Side-chain preferences of a nanobody modelled against an Hpt domain-containing protein

The target, an Hpt domain-containing protein from Planctomycetota, has the sequence: MADQSSRPGSGPIHSEFAGDPEMKELIELFLSELPQRIESINAAFRDGDAATLTRLTHQLRGASAGYGFPTLGSAAGEIEDRLRTLGKAAAPLALAKVSAEVNTLIDLCRRASAA

The starting binder, a nanobody of 122 residues, has the sequence: QVQLQESGGGLVQPGGSLTLSCAASGYTSSIAIMGWFRQAPGKENEGVAAITGSTGATTYADSVKGRFTISRDNAKDTVYLRMNSLKPEDTAIYYCASLSLDDRTGYIYTYWGQGTQVTVSS

Folding the sequences together gives this model.
Amino acid sequence: MADQSSRPGSGPIHSEFAGDPEMKELIELFLSELPQRIESINAAFRDGDAATLTRLTHQLRGASAGYGFPTLGSAAGEIEDRLRTLGKAAAPLALAKVSAEVNTLIDLCRRASAA
Amino acid sequence: QVQLQESGGGLVQPGGSLTLSCAASGYTSSIAIMGWFRQAPGKENEGVAAITGSTGATTYADSVKGRFTISRDNAKDTVYLRMNSLKPEDTAIYYCASLSLDDRTGYIYTYWGQGTQVTVSS
Repeated sequence: MADQSSRPGSGPIHSEFAGDPEMKELIELFLSELPQRIESINAAFRDGDAATLTRLTHQLRGASAGYGFPTLGSAAGEIEDRLRTLGKAAAPLALAKVSAEVNTLIDLCRRASAA
Repeated sequence: QVQLQESGGGLVQPGGSLTLSCAASGYTSSIAIMGWFRQAPGKENEGVAAITGSTGATTYADSVKGRFTISRDNAKDTVYLRMNSLKPEDTAIYYCASLSLDDRTGYIYTYWGQGTQVTVSS
């Protein structure tokens, strides 16, 4: 369980529900919204707004799990949990502590969209 | 690419003052946040103060409010931490940090300085 090297593949990530025709349109809608979610995350960084970033990762955590992207949901959840722990004193500085994890989340969003 | 250099640390008596500075080089227009963190022996890294590049808004850890002041010279990409009423509990290595955003890719780059020691000792 200490081996993290298998997590960041370079290829597309597909929904666990990709074979369900009832989910196809919902998955496509979710994926179409990911670029805007990335832009909102970047705006929160630009403004130093850790509270907004916490809310955005909370929303993405839930949506990603619901549309069959558990790796994306877990990455969002780790950021959310870390920010809630770090943000009690100097919340904007918590952003410096999660920047690498946010970059990983952005990569995962792109790999999901490439599918 | 931003490189950060801290200065101004040293040994001071309780109740004394120091001013830390952090000069950014590599000239980037995308610095979103600059700030100070500190790490005391055996303790976690703690955020101390931050200032946004966009509005100049400041934020402080509760432990330093009223005693520390962060400011920024936007023309020189330099941030300062004026520390007054220093206590032994403020003893730590102080690190400057910078968050830069690449608008083209959305990636966030965090740069850290090498640290400057502040020792408050009676």

The site is mostly helical. It comprises target residues I38, E39, N42 and F45 to G48, a stretch from A90 to S99, and the neighbouring V102, N103, I106, D107 and R110. The nanobody meets it chiefly through CDR3, with help from CDR1, CDR2 and the framework. Numbering is sequential along each chain and follows no antibody scheme.

All structures and binding effects described here are computed predictions, not laboratory measurements. Every mutation is in the binder, and each design is made from and compared with the incumbent, the best design up to that point.

The thing to know about G106Q, in CDR3, is that it is predicted to strengthen the interaction. Glycine offers only a backbone hydrogen bond to target N42. Glutamine keeps it, lies against target I38 and N42, and hydrogen-bonds to target R110. This added reach plausibly outweighs the loss of a hydrogen bond from binder Y107 to target D107. G106Q becomes the incumbent.

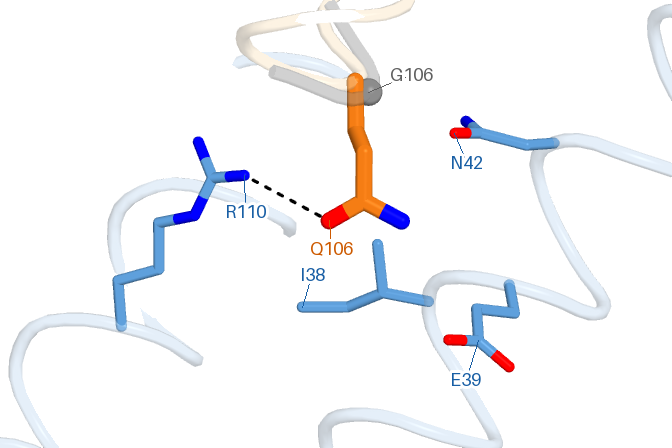
G106Q beside target I38, E39, N42 and R110, with the old residue in gray, the new in orange and the target in blue. Dashes in these pictures mark polar contacts in a single prediction; the text follows the consensus of the predictions, so the two can differ.

As for I108P, also in CDR3, the binder is predicted to bind far worse. Isoleucine rests against target F45 and S99. Proline retains F45 and the backbone hydrogen bond to target N103, and exchanges S99 for packing with V102 and N103. However, binder Q106 loses its packing and its bond to target R110, suggesting that the rigid ring disturbs the nearby loop.

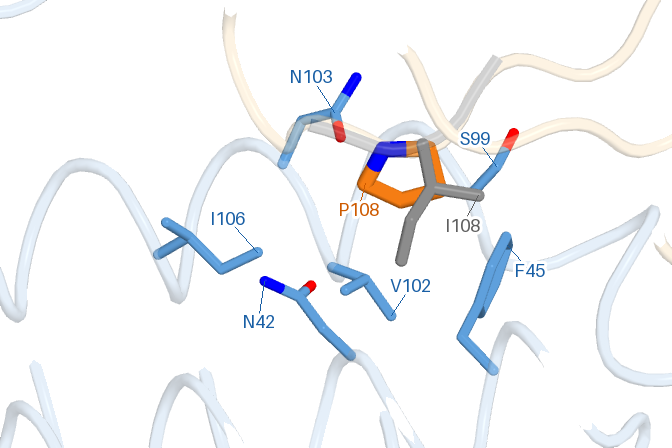
I108P with target N42, F45, S99, V102, N103 and I106.

For T59Y/Y107Q, we would expect much weaker binding than the incumbent's. In CDR2, tyrosine touches target P92 just as threonine does. In CDR3, Y107 covers target N103 and I106, whereas glutamine reaches only N103, and binder Q106 loses its packing and backbone bond with target N42. Removing an aromatic ring from a hydrophobic partner is a plausible cause, though the mutations are not separated.

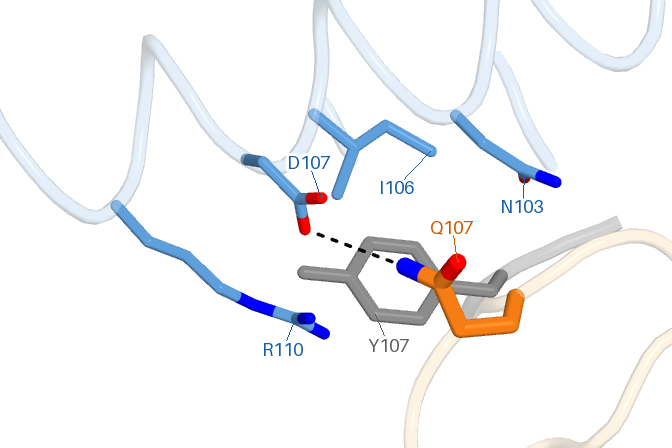
Y107Q with target N103, I106, D107 and R110.

Given L101F/Y109W, both in CDR3, the model expects greatly diminished binding. Phenylalanine meets target N42 and R46, as leucine does. Y109 only grazes target S99 and N103, and tryptophan finds no lasting partner. Binder Q106 again loses its packing, so either larger ring may be displacing the loop.

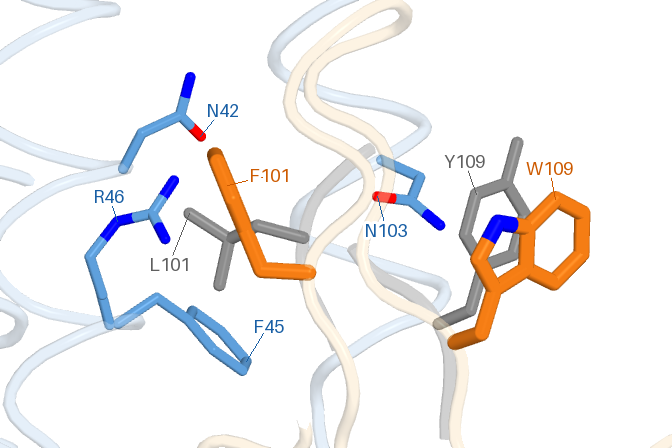
L101F/Y109W with target N42, F45, R46 and N103.

I33G/L101R is predicted to weaken the interaction severely. The variant cannot be placed reliably, so its contacts are unknown. Glycine removes the CDR1 side chain that touches target G48 and P92, while arginine puts a positive charge where leucine lies against target R46. Either could be costly.

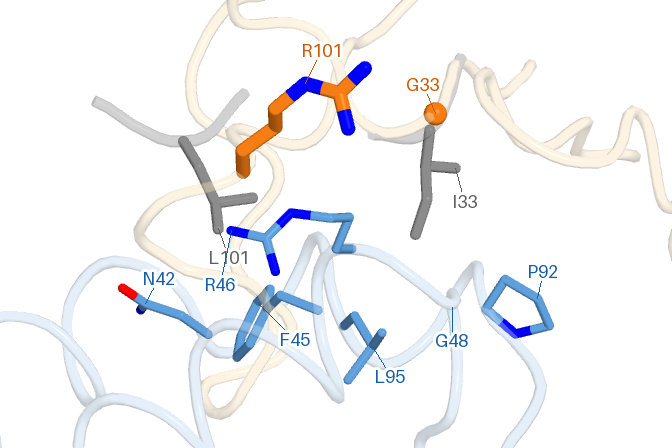
I33G/L101R laid onto the earlier pose, with target N42, F45, R46, G48, P92 and L95.

With L101P, the binder ends up with far worse predicted binding. Again no dependable pose emerges, this time from a single mutation. Proline restricts the backbone and lacks leucine's reach toward target N42 and R46, so both loop shape and packing may suffer.

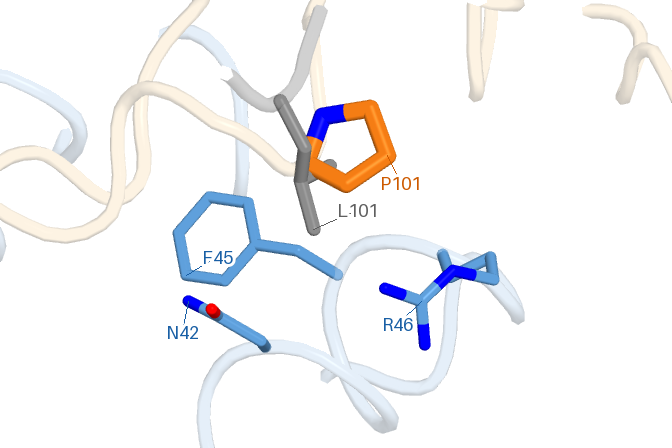
L101P laid onto the earlier pose, with target N42, F45 and R46.

For L101E, expected binding falls well below the incumbent's. Glutamate looks complementary, staying against target N42, hydrogen-bonding to it and forming a salt bridge with target R46. Yet binder I33 loses target G48, and binder Q106 loses its packing with target I38 and N42. The new polar bonds apparently cannot replace leucine's nonpolar fit, perhaps because a carboxylate is costly to strip of water.

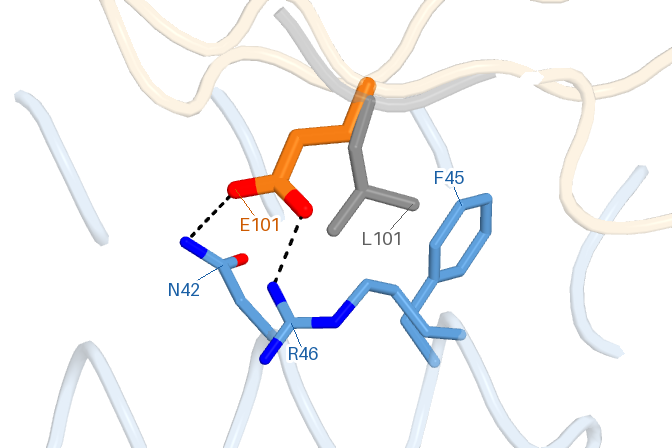
L101E with target N42, F45 and R46.

Given A57S/D103E, the model expects improved binding. Neither alanine nor serine at CDR2 position 57 holds a contact, and both acids at CDR3 position 103 only brush target R46. The gains lie elsewhere: binder A50 meets target P92, and binder Q106 and Y107 add hydrogen bonds to target N42 and R110, respectively. The mutated residues' own contacts do not explain the result. Both mutations join G106Q in the incumbent.

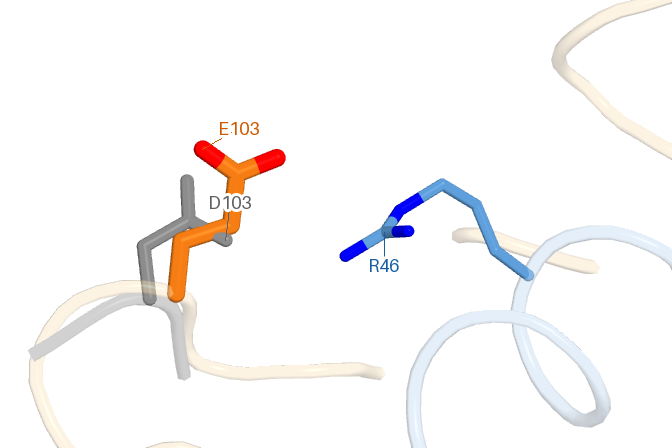
D103E beside target R46.

The predicted effect of Q106G/T110V, both in CDR3, is a weaker interaction. Glycine gives up packing with target I38 and N42 and side-chain hydrogen bonds to target E39, N42 and R110. Valine still touches target A96, but lacks the hydroxyl with which threonine bonds to target S99 and the A96 backbone. Binder F37 also loses target K97. The result agrees with the earlier gain from glutamine, although valine's share is unknown.

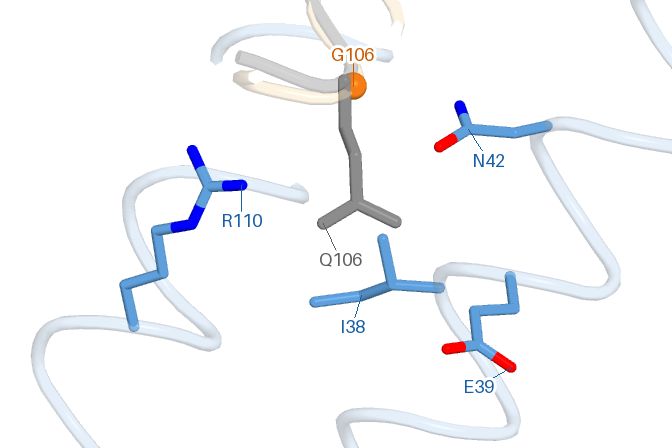
Q106G with target I38, E39, N42 and R110.

As for L99Q, in CDR3, predicted binding is far worse. Leucine sits in a hydrophobic patch formed by target F45, L95 and A96, and with glutamine the complex has no trustworthy arrangement. An amide would find few hydrogen-bond partners among these side chains, which probably explains the loss.

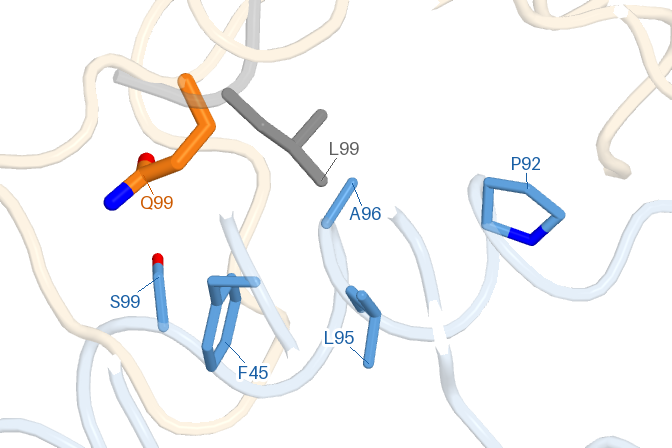
L99Q laid onto the earlier pose, with target F45, P92, L95, A96 and S99.

For I33F/L101S, we would expect binding far weaker than the incumbent's. Phenylalanine exchanges isoleucine's contact with target G48 for P92 and L95. Serine hydrogen-bonds to target N42 and touches R46, but gives up leucine's packing against N42. Binder A50 loses target P92, and binder Q106 a hydrogen bond to target N42. The result fits a need for leucine at 101, though phenylalanine may contribute.

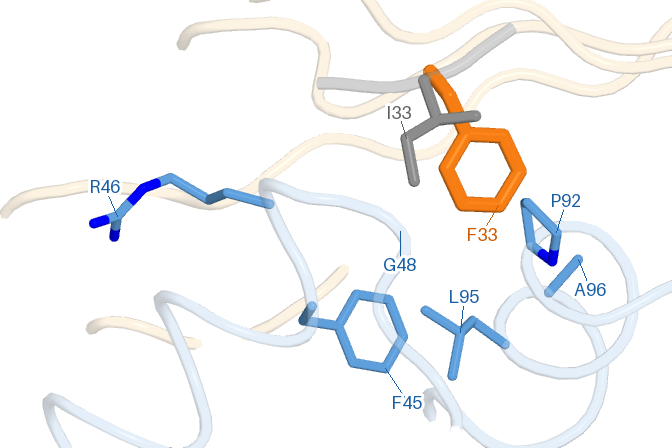
I33F with target F45, R46, G48, P92, L95 and A96.

Given A50V/T59S, both in CDR2, the model expects diminished binding. Position 50 still meets target P92 and L93, and position 59 still meets P92. Binder T52 gains target P92 and binder Y107 a hydrogen bond to target D107, but binder I33 loses target G48 and framework F37 loses target L93 and K97. The altered side-chain volumes may shift how the nanobody sits.

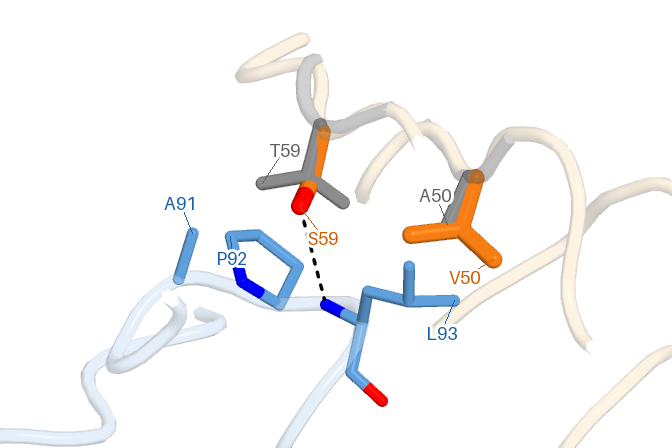
A50V/T59S with target A91, P92 and L93, the old binder laid onto the new pose.

I33L, in CDR1, is predicted to leave the interaction about as it is. Leucine touches target P92 in place of G48, while binder A50 loses target P92 and binder L99 loses target A96. The position appears to tolerate a similar aliphatic residue, but the incumbent keeps isoleucine.

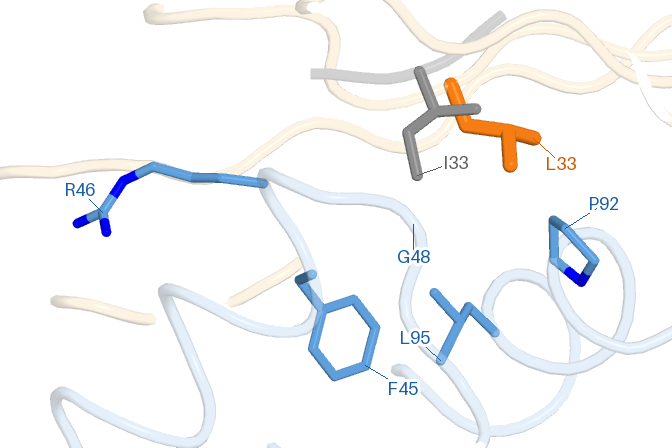
I33L with target F45, R46, G48, P92 and L95.

With Q106R, the binder is expected to bind worse. Arginine preserves the packing with target I38 and N42 and the backbone bond to N42, and forms a salt bridge with target E39. It also brings a positive charge near target R46, and the hydrogen bonds from binder positions 106 and 107 to target R110 disappear. A neutral amide, able both to donate and to accept hydrogen bonds, seems better suited to this mixture of charges.

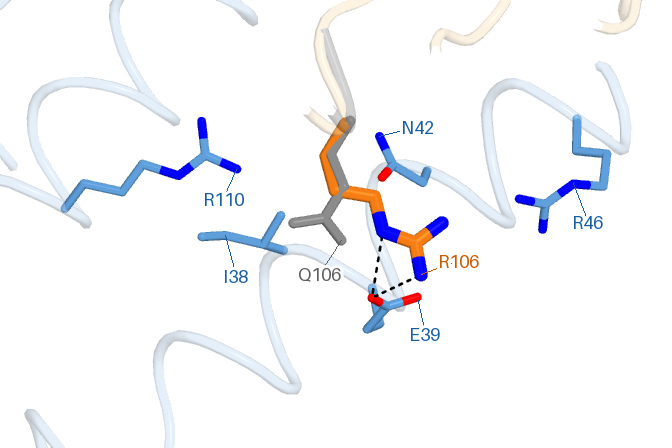
Q106R with target I38, E39, N42, R46 and R110.

For L99P, expected binding is far below the incumbent's. No reliable pose is found. Although nonpolar, proline is probably too short and constrained to fill leucine's place against target F45, L95 and A96.

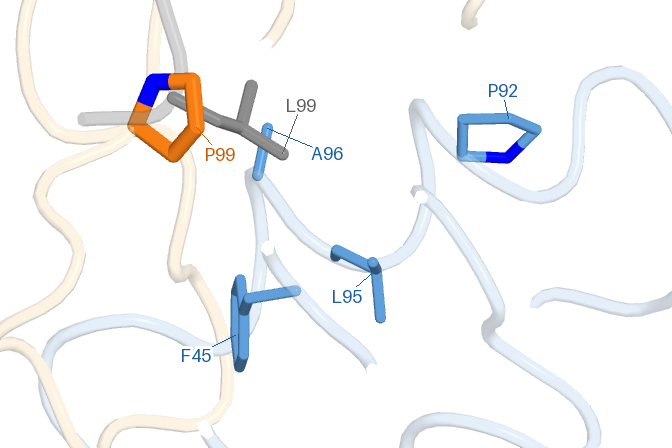
L99P laid onto the earlier pose, with target F45, P92, L95 and A96.

Given A32G/Y109Q, the model expects sharply diminished binding. A32, in CDR1, only skims target F45 and R46, as Y109 does target S99 and N103, yet the variant has no credible placement. Such light contacts do not explain the loss; one or both residues may support the binder's own loops.

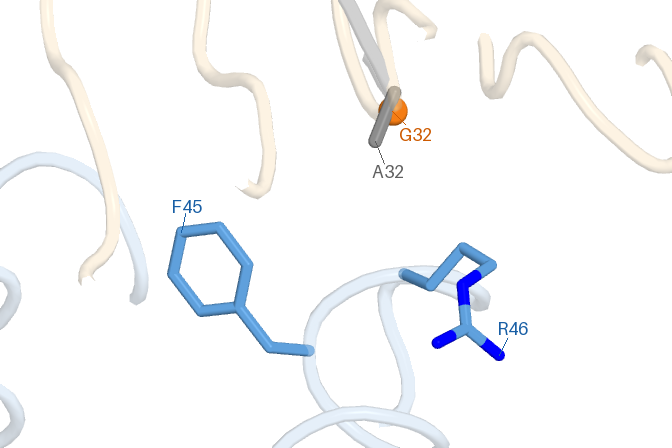
A32G with target F45 and R46.

S54D/L99G is predicted to weaken the interaction greatly. Its pose is too uncertain to interpret. Aspartate replaces a CDR2 serine lying loosely beside target R46 and D47, where it could be attracted by one and repelled by the other. Glycine removes the side chain that covers target F45, L95 and A96, a likely cause in view of the single mutations at 99.

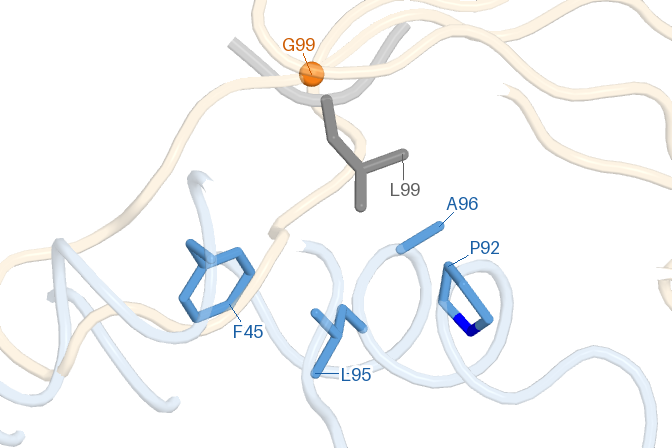
L99G laid onto the earlier pose, with target F45, P92, L95 and A96.

As for T52V/L99I, the binder ends up with better predicted binding. In CDR2, valine settles against target D47, which threonine scarcely reaches. Isoleucine keeps leucine's contacts with target F45, L95 and A96, preserving nonpolar bulk in a different shape. The contacts that appeared with A57S/D103E are lost, so closer packing may account for the gain, but neither mutation can be credited alone. Both enter the incumbent.

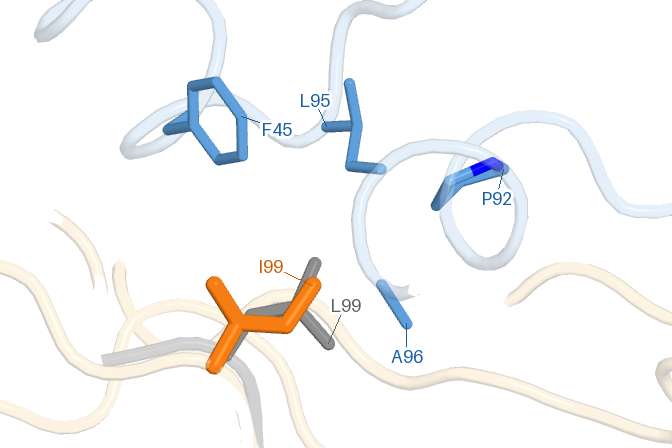
L99I with target F45, P92, L95 and A96.

For L101F/T110L, we would expect much weaker binding than the incumbent's. Phenylalanine again keeps target N42 and R46, while leucine at 110 touches target A96 without threonine's hydrogen bonds. Binder A32 and I108 gain contact with target R46 and V102, respectively. Against this, target R46 loses a backbone hydrogen bond from binder S54 and a salt bridge with binder E103, and binder Q106 leaves target I38. Crowding near R46 and the missing hydroxyl are both plausible causes.

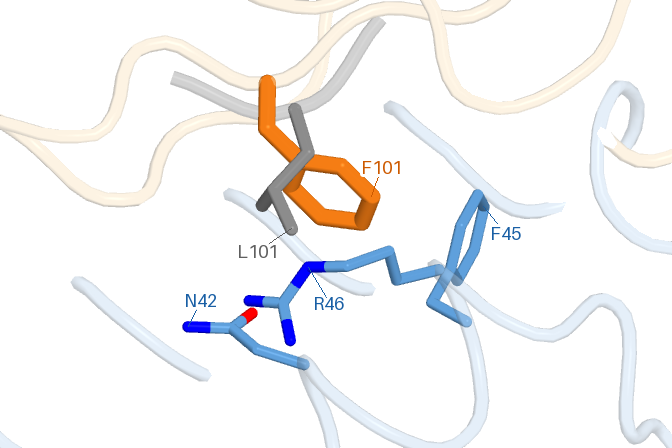
L101F with target N42, F45 and R46.

The best design overall carries T52V/A57S/L99I/D103E/G106Q. It is predicted to bind far better than the starting nanobody, with a confidently modelled interface, and its sequence is: QVQLQESGGGLVQPGGSLTLSCAASGYTSSIAIMGWFRQAPGKENEGVAAIVGSTGSTTYADSVKGRFTISRDNAKDTVYLRMNSLKPEDTAIYYCASISLDERTQYIYTYWGQGTQVTVSS

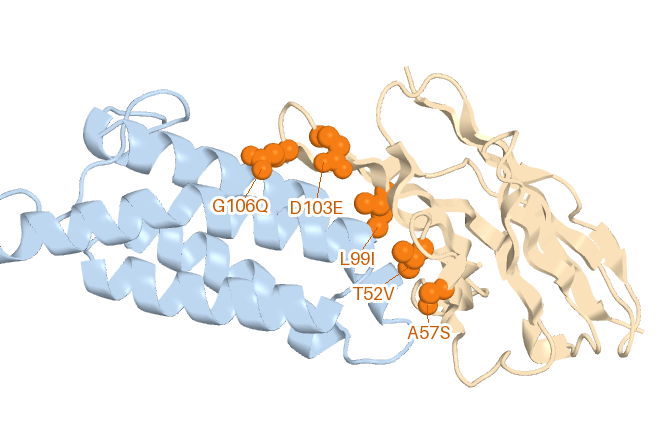
The final complex, with the target in pale blue, the binder in pale orange and the side chains that differ from the start as orange spheres.

The predictions favor a binder whose CDR3 combines aliphatic packing with well-placed neutral polar groups. Target F45, L95 and A96 call for isoleucine or leucine at binder position 99, with isoleucine at 108 also covering F45. Target N42 and R46 are best met by leucine at 101, where every replacement, alone or paired, is predicted to be much worse. Glutamine at 106 suits target I38, E39, N42 and R110 better than glycine or arginine. On evidence from paired mutations only, the predictions also favor keeping tyrosine at 107 and 109 and threonine at 110, whose hydroxyl serves target A96 and S99.

Around this core, the favored binder has isoleucine or leucine at 33, retains F37, A50 and T59 against the target's P92 to K97 stretch, and places V52 by target D47 and E103 by target R46. The modelled outcomes argue against proline at binder positions 99, 101 and 108, against polar or very small residues at 99, and against introducing a salt bridge at 101 or 106 at the expense of the surrounding contacts.